The target was the DNA-binding response regulator of the two-component regulatory system with KdpD, from Actinomycetes.

Target sequence, possibly a single domain: MRRGTEVKLTPTEWHLVEALVRRAGTLVPGAQLLAEVWGPGYENQGNYLRVYFAQLRRKLEDVPSAPRHFITEPGLGYRFEP

Starting antibody Fv, with heavy (HC) and light (LC) chains each numbered sequentially: VH: EVQLQESGPSLVKPSQTLSLTCSVTGDFVSFHLRSWIRKFPGNKLEYMGYINFLGDIYYHPSLKSRISITRDTSKNQYYLQLNSVTTEDTATYYCASHNNFVWGAGTTVTVSS VL: DIVLTQSPATLSVTPGDSVSLSCRASQSVLSNLHWYQQKSHESPRLLIKYADTLESGIPSRFSGSGSGTDFTLSINSVETEDFGMYFCQQGLSVPVTFGGGTKLEIK

The predicted pose of the binder on its target:
Amino acid sequence: MRRGTEVKLTPTEWHLVEALVRRAGTLVPGAQLLAEVWGPGYENQGNYLRVYFAQLRRKLEDVPSAPRHFITEPGLGYRFEP
Amino acid sequence: EVQLQESGPSLVKPSQTLSLTCSVTGDFVSFHLRSWIRKFPGNKLEYMGYINFLGDIYYHPSLKSRISITRDTSKNQYYLQLNSVTTEDTATYYCASHNNFVWGAGTTVTVSS
Amino acid sequence: DIVLTQSPATLSVTPGDSVSLSCRASQSVLSNLHWYQQKSHESPRLLIKYADTLESGIPSRFSGSGSGTDFTLSINSVETEDFGMYFCQQGLSVPVTFGGGTKLEIK
Repeated sequence: MRRGTEVKLTPTEWHLVEALVRRAGTLVPGAQLLAEVWGPGYENQGNYLRVYFAQLRRKLEDVPSAPRHFITEPGLGYRFEP
Repeated sequence: EVQLQESGPSLVKPSQTLSLTCSVTGDFVSFHLRSWIRKFPGNKLEYMGYINFLGDIYYHPSLKSRISITRDTSKNQYYLQLNSVTTEDTATYYCASHNNFVWGAGTTVTVSS
Repeated sequence: DIVLTQSPATLSVTPGDSVSLSCRASQSVLSNLHWYQQKSHESPRLLIKYADTLESGIPSRFSGSGSGTDFTLSINSVETEDFGMYFCQQGLSVPVTFGGGTKLEIK
């Protein structure tokens, strides 16, 4: 929930958030997230993560362009910061 | 509590179509990645395929010509169809949710004349 | 296809012994490797997910380690209910594959 308005996540967005939050503070390789969230065989679809992180930031960050929680480490992976 | 339960015939004749249903309770069928897995005599496991939240489908290449996985959100079920079965398709069939690791109890299907 | 090779094929032990089971992947699966136990006439039971994370409700005598290609399931002080088949599964790439299994049996 964000700013007194209930935030609605799609199933994909929900699973992505859950996977990151389960590993809060830990860098997760993009290929692992892709296979975990979309399924085996998606490990090379990095554009999906870019699109979905942009959507998550828009829904859940105070300033999406300067995220505090949904962090991308270019070339290395993705992380949720509490 | 999430539960998955397989149902369908225990005996199918060669060349017929094997049809199994997985009933999901405690969860919406479209919320998790839903898969079918089978265990052959001799304890070998084969991941047959899945349908994910977006409706995208993956099938094992050796089965691609004769397998179908579908779902029905109004009944909260998903399905396996395997055409043109042979005695080599005799196995215990499991439905499973890939991302939360929930498995059904399994149903043994024998393919025999 | 990513081949998962489990060793040993059979492990005979006395209750109270500590054991390690190996799963080796033909190419990296990152940490997308899971361990299951299956007893006769039962469905598989998840023990360890993502290489090292113990599933809720599983006794702490079970632990997992490894990443990439080499993975280990450890059981400290085997109990009589632990006898059965153990197998690993990778979920990174298609086709999704399982190891051939290790049978843990009473000596």

All structures and changes in binding described here were computed by a model, and none was measured.

The first trial introduced LC S93D, and the variant was predicted to bind worse than the starting design. LC Ser93, in CDR-L3, had formed a hydrogen bond with target Glu43. Aspartate still lay against that glutamate, but replaced a hydroxyl donor with a negative charge. Repulsion between the carboxylates probably outweighed the contacts gained elsewhere, so the starting sequence remained the working design.

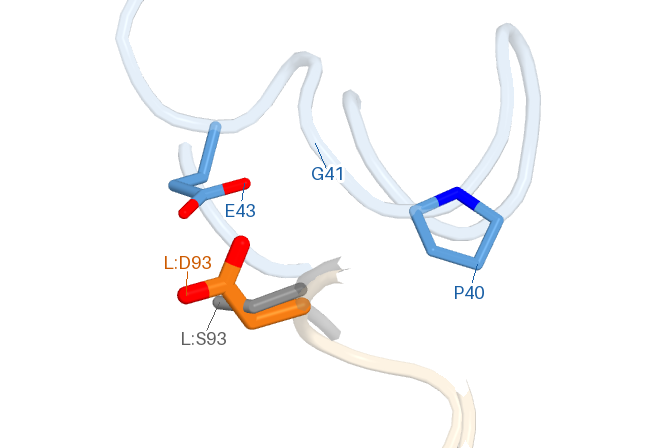
LC S93D is shown with the old side chain in gray, the new one in orange, and target Pro40, Gly41 and Glu43 in blue. Only one of the repeated predictions is pictured each time, with dashes for its possible hydrogen bonds; the discussion ignores those that don't recur across predictions.

The second trial combined HC L33D with LC L30T, and computed binding fell sharply. HC Leu33, in CDR-H1, had grazed target Trp38, Gly39 and Pro40, while LC Leu30, in CDR-L1, had rested on target Ala31 and Gln32. The variant could not be placed reliably on the target, leaving no new contacts to interpret. A carboxylate beside a largely nonpolar stretch may have been costly to desolvate, but the effects of the two substitutions could not be separated. Neither was kept.

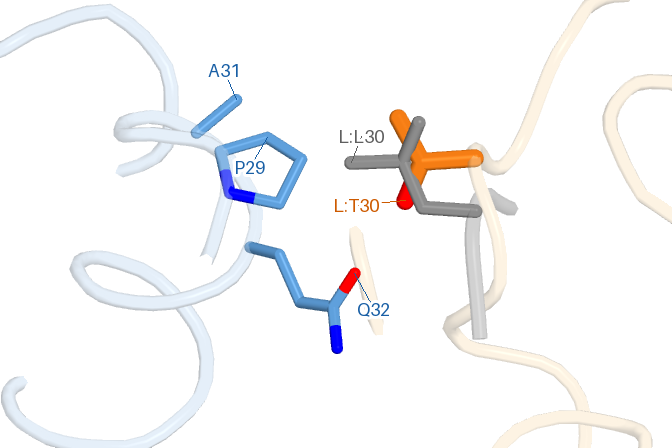
LC L30T is shown with target Pro29, Ala31 and Gln32.

With HC N52G and LC L92I, the third trial scored below the working design. HC Asn52, in CDR-H2, had hydrogen-bonded to the backbone of target Trp38, whereas glycine only brushed target Tyr42. In CDR-L3, LC Leu92 had contacted target Glu43 and shared a backbone hydrogen bond with Gly41; isoleucine lay against target Ala31 instead. HC Phe31 also lost contact with target Pro11 and His15. The missing hydrogen bonds offered a plausible explanation, and both substitutions were discarded.

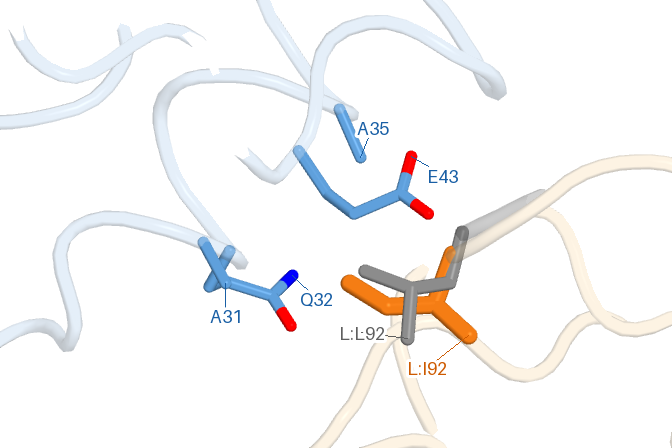
LC L92I is drawn alongside target Ala31, Gln32, Ala35 and Glu43.

In the fourth trial, LC T53E was predicted to bind better. LC Thr53, in CDR-L2, had made no consistent contact with the target. The longer, negatively charged glutamate formed salt bridges with Arg22 and Arg23, neighbours on a target helix. Because this was the only substitution, the gain could be assigned to it, most likely through charge complementarity added without sacrificing an existing contact. LC Glu53 entered the working design.

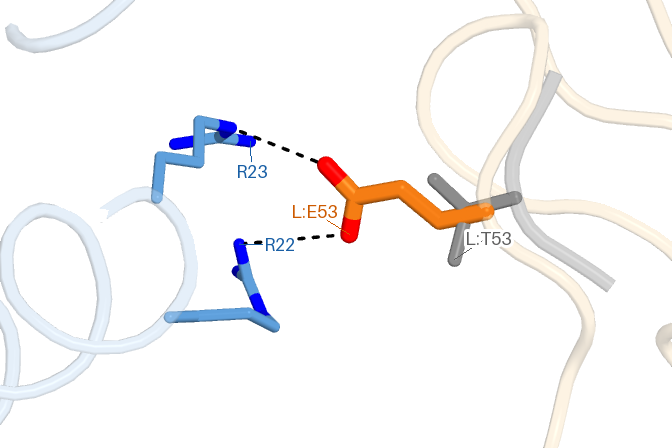
LC T53E is shown with target Arg22 and Arg23.

The fifth trial paired HC N52I with LC V94F and was, by the model, less likely to bind. Isoleucine has no polar side-chain group, and HC Ile52 lost the hydrogen bond to the target Trp38 backbone. In CDR-L3, LC Val94 had covered target Pro40 and Gly41, but the bulkier phenylalanine engaged only Pro40, and the backbone bond between LC Leu92 and target Gly41 disappeared. New contacts, including those between HC Tyr58 and target Tyr42, apparently did not compensate. The working design was unchanged.

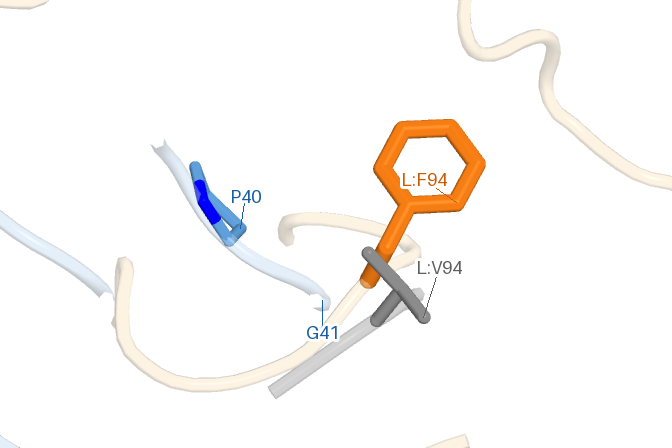
LC V94F appears beside target Pro40 and Gly41.

HC L33W and HC N52D were introduced together in the sixth trial, and computed binding went down. HC Trp33 packed against target Trp38, Gly39 and Pro40, which leucine had only skimmed. HC Asp52 bonded to target Tyr42 in place of the Trp38 backbone, and HC Phe31 lost its backbone hydrogen bond with target His15. The added packing may have been worth less than the polar contacts that were lost. Neither substitution was carried forward.

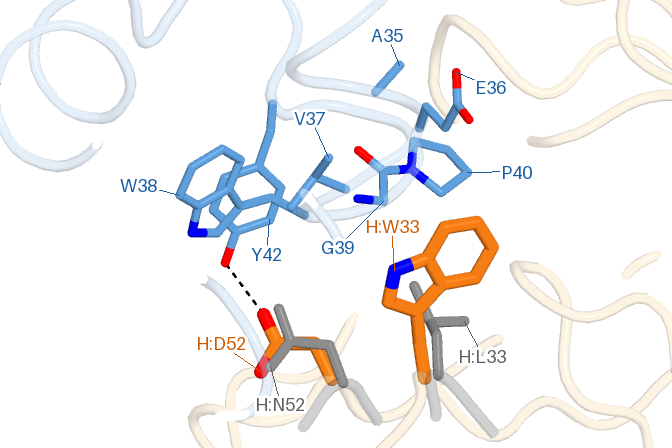
HC L33W and HC N52D are shown with target Ala35 through Pro40 and Tyr42.

The seventh trial, HC N99Y with LC L30T, scored about level with the working design. HC Asn99, in CDR-H3, had only just reached target His15 and Glu36. Tyrosine lay against target His15 and Glu18, hydrogen-bonding to the backbone of the former and to the latter. However, LC Thr30 kept target Gln32 while giving up Ala31, and packing was lost between HC Phe31 and target His15 and between HC Tyr50 and target Pro40. Gains and losses may have cancelled, and the pair was not kept. The tolerance of LC L30T here suggested, without proving, that HC L33D had been the main problem in the second trial.

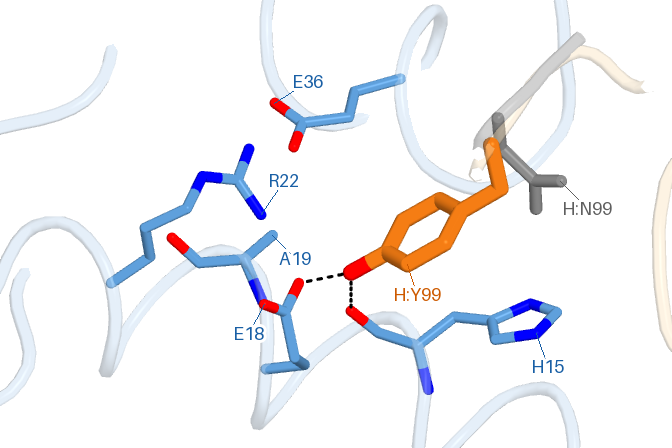
HC N99Y is drawn with target His15, Glu18, Ala19, Arg22 and Glu36.

In the eighth trial, LC V94L left predicted binding essentially unchanged. Leucine covered target Pro40 and Gly41 as valine had, so its extra carbon seemed to offer little. Elsewhere, HC His98 gained hydrogen bonds to the backbone of target Ala35 and Glu36, while HC Tyr50 no longer packed against target Pro40. Valine was retained.

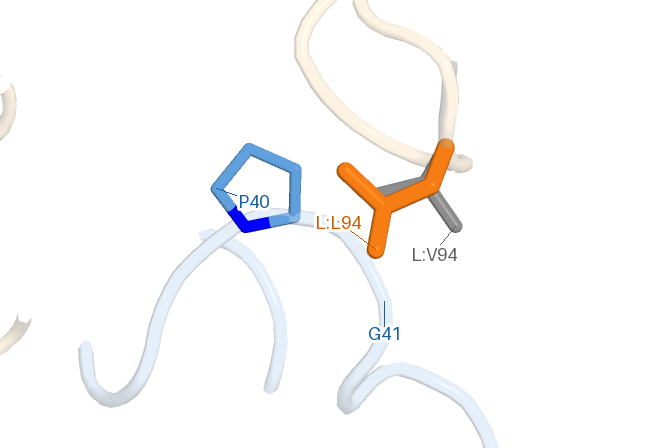
LC V94L is shown with target Pro40 and Gly41.

The ninth trial brought together HC N52Q and LC N32S, and computed binding went up. Unlike glycine, isoleucine and aspartate, HC Gln52 preserved both a side-chain amide and the hydrogen bond to the target Trp38 backbone. In CDR-L1, LC Asn32 had lightly touched target Gln32, Ala35 and Glu36, and the smaller serine grazed only Gln32. HC His98 again bonded to the backbone of target Ala35 and Glu36, and HC Tyr50 again lost its packing against target Pro40. That same exchange had occurred in the seventh and eighth trials without benefit, so the contacts did not clearly explain the gain. Both substitutions joined the working design, with neither credited alone.

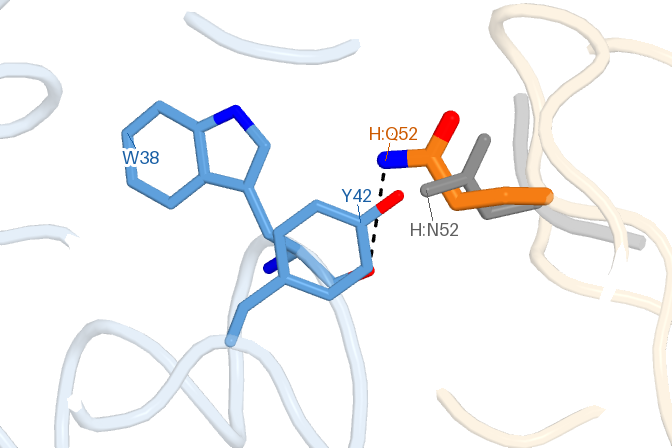
HC N52Q appears with target Trp38 and Tyr42.

HC N99S and LC S31G, in the tenth trial, made no appreciable difference to computed binding. In the updated working design, HC Asn99 rested on target His15 and bonded to the Glu36 backbone, whereas the shorter serine scarcely reached either. LC Gly31, in CDR-L1, kept the backbone hydrogen bond that serine had made with target Gln32, an interaction that evidently needed no side chain at that binder position. The contacts left unexplained why the loss at HC position 99 carried no net cost. The pair was set aside.

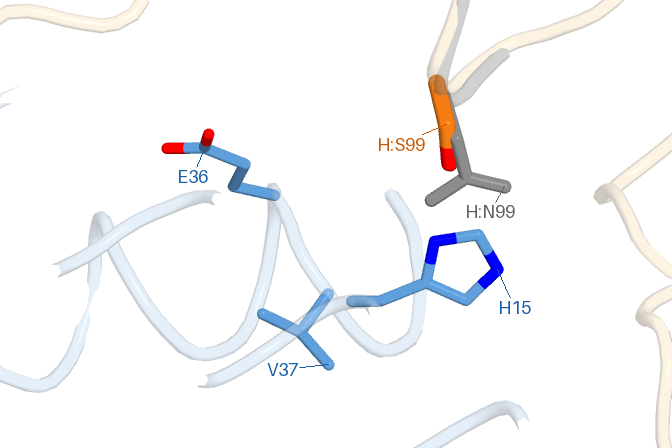
HC N99S is shown with target His15, Glu36 and Val37.

The eleventh trial made two substitutions in CDR-L2, LC Y50L and LC E53Y, and the variant was predicted to bind worse. LC Leu50 maintained the contact of tyrosine with target Glu36 and also reached Arg22. LC Tyr53 lay against target Arg22 and Arg23 and hydrogen-bonded to Arg23, but as a neutral residue it could not preserve the salt bridges. In light of the fourth trial, the lost charge pairing was the likely cause, although LC Y50L may have contributed. The working design kept LC Tyr50 and Glu53.

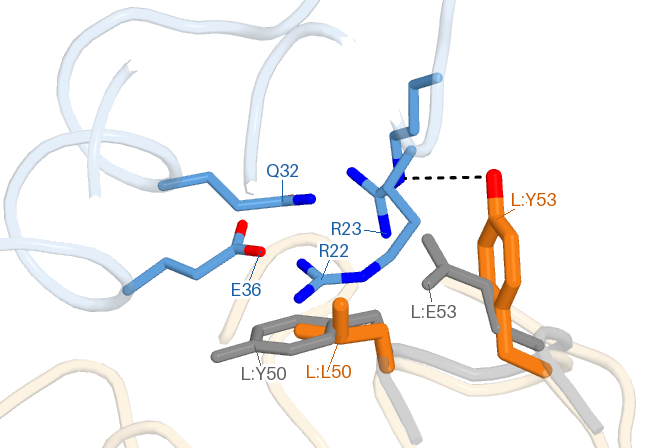
LC Y50L and LC E53Y are drawn with target Arg22, Arg23, Gln32 and Glu36.

LC V94L recurred in the twelfth trial, now in the updated background, and the variant was about as likely to bind as the working design, by the model. Leucine again contacted target Pro40 and Gly41. Around it, HC Tyr50 gained packing against target Pro40 as HC His98 lost it, and LC Leu92 lost its contacts with target Gly41 and Glu43. These rearrangements brought no net advantage, and LC Val94 stayed.

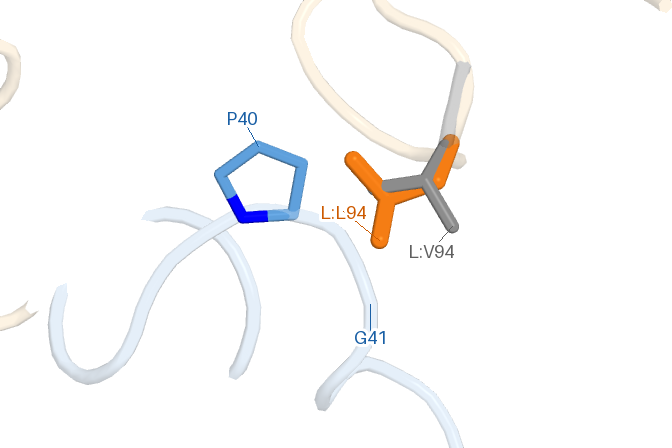
LC V94L is drawn beside target Pro40 and Gly41.

The thirteenth trial, combining HC N99E with LC G91T, scored above the working design. HC Glu99 remained against target His15 but lacked the hydrogen bond that asparagine had made to the Glu36 backbone. LC Thr91, in CDR-L3, made only glancing contact with target Ala35 and Pro40, as glycine had. HC His98 gained packing against target Glu36, while HC Phe31 lost its hold on target His15 and LC Leu92 its backbone bond with target Gly41. These contacts did not account for the improvement. Glutamate may have suited the histidine electrostatically, or threonine may have stiffened its loop, but neither effect was isolated. Both substitutions were carried forward.

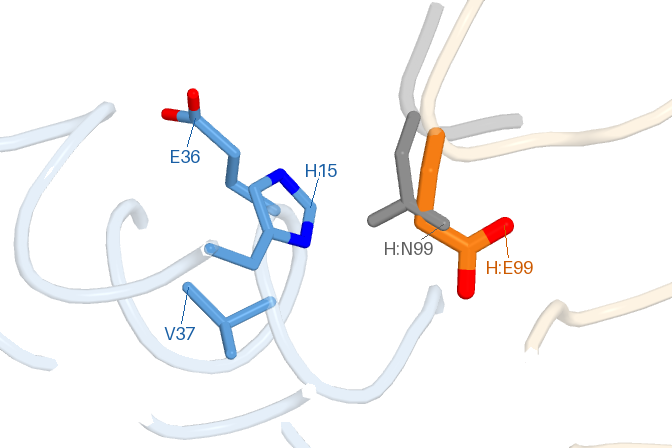
HC N99E appears alongside target His15, Glu36 and Val37.

In the fourteenth trial, HC L33I and LC V96I lowered computed binding. HC Ile33 packed against target Trp38, in place of the light contact of leucine across Trp38, Gly39 and Pro40. LC Ile96, in CDR-L3, met target Pro40 as valine had. Packing was lost between HC Gln52 and target Tyr42 and between HC His98 and target Glu36, suggesting that even conservative changes in shape could disturb the fit around this target loop. Neither was adopted.

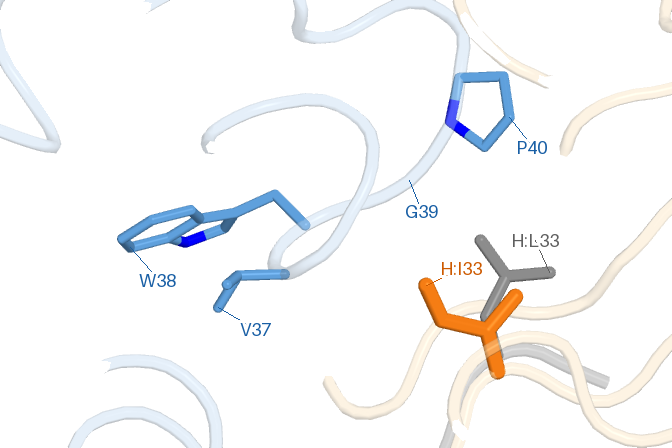
HC L33I is shown with target Val37, Trp38, Gly39 and Pro40.

The fifteenth trial joined HC E99Q to LC V94L, and predicted binding held roughly steady. HC Gln99 kept the contact with target His15 and added a hydrogen bond to the Val37 backbone, while LC Leu94 still covered target Pro40 and Gly41. HC Phe31 regained contact with target Trp14 and His15, but HC His98 lost its packing against target Glu36. Since LC V94L alone had been neutral twice, the result suggested that a negative charge at HC position 99 was not essential. The working design was left as it stood.

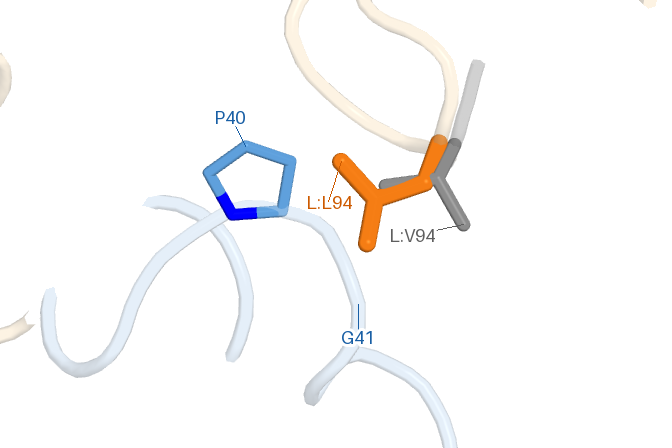
LC V94L appears with target Pro40 and Gly41.

The best design overall was therefore that of the thirteenth trial, carrying HC N52Q and N99E together with LC N32S, T53E and G91T. It was predicted to bind far better than the starting design, and its interface was modelled with confidence.

Final design: VH: EVQLQESGPSLVKPSQTLSLTCSVTGDFVSFHLRSWIRKFPGNKLEYMGYIQFLGDIYYHPSLKSRISITRDTSKNQYYLQLNSVTTEDTATYYCASHENFVWGAGTTVTVSS VL: DIVLTQSPATLSVTPGDSVSLSCRASQSVLSSLHWYQQKSHESPRLLIKYADELESGIPSRFSGSGSGTDFTLSINSVETEDFGMYFCQQTLSVPVTFGGGTKLEIK

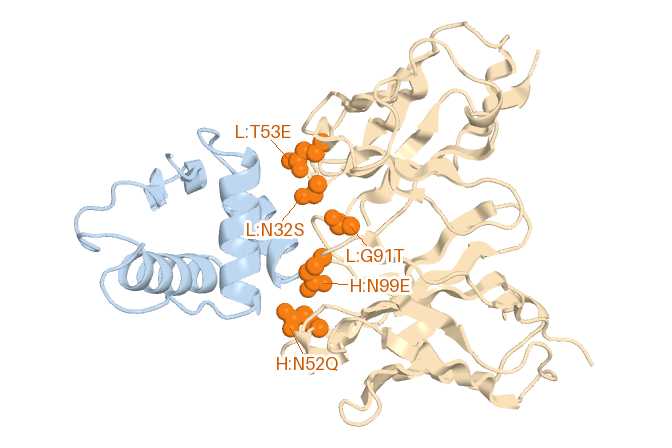
The whole final complex is shown with the target in pale blue, the binder in pale orange, and the side chains that differ from the start as orange spheres.

Taken together, the predictions favored an acidic side chain at LC position 53, opposite target Arg22 and Arg23, where glutamate gave the only gain traced to a single substitution. They also favored an amide at HC position 52 that could bond to the target Trp38 backbone, although every change there came with a second substitution. Other hydrogen bonds supported the final interface: HC Tyr50 to the target Pro40 backbone, HC His98 to the backbone of target Ala35 and Glu36, HC Asp56 to target Tyr42, and LC Ser31 to target Gln32. Aromatic HC Phe53 and LC Tyr50 lay against target Trp38 and Glu36, respectively. Modest aliphatic side chains suited the rest, with LC Val94 and Val96 on target Pro40 and LC Leu30 and Leu92 on target Ala31. LC position 94 accepted leucine equally well, and HC position 99, facing target His15, tolerated several polar residues. LC Ser32 and Thr91 belonged to favored pairs, but their individual roles remained uncertain.

The predictions disfavored a negative charge beside target Glu43, and likewise the variants that gave up the arginine salt bridges, lost the bond to the Trp38 backbone or replaced HC Leu33, though these last three patterns rested on paired substitutions. No variant that introduced a large aromatic residue scored above its working design. The model appeared to reward matched charge and a preserved fit around the target segment from Trp38 to Tyr42 more than added bulk.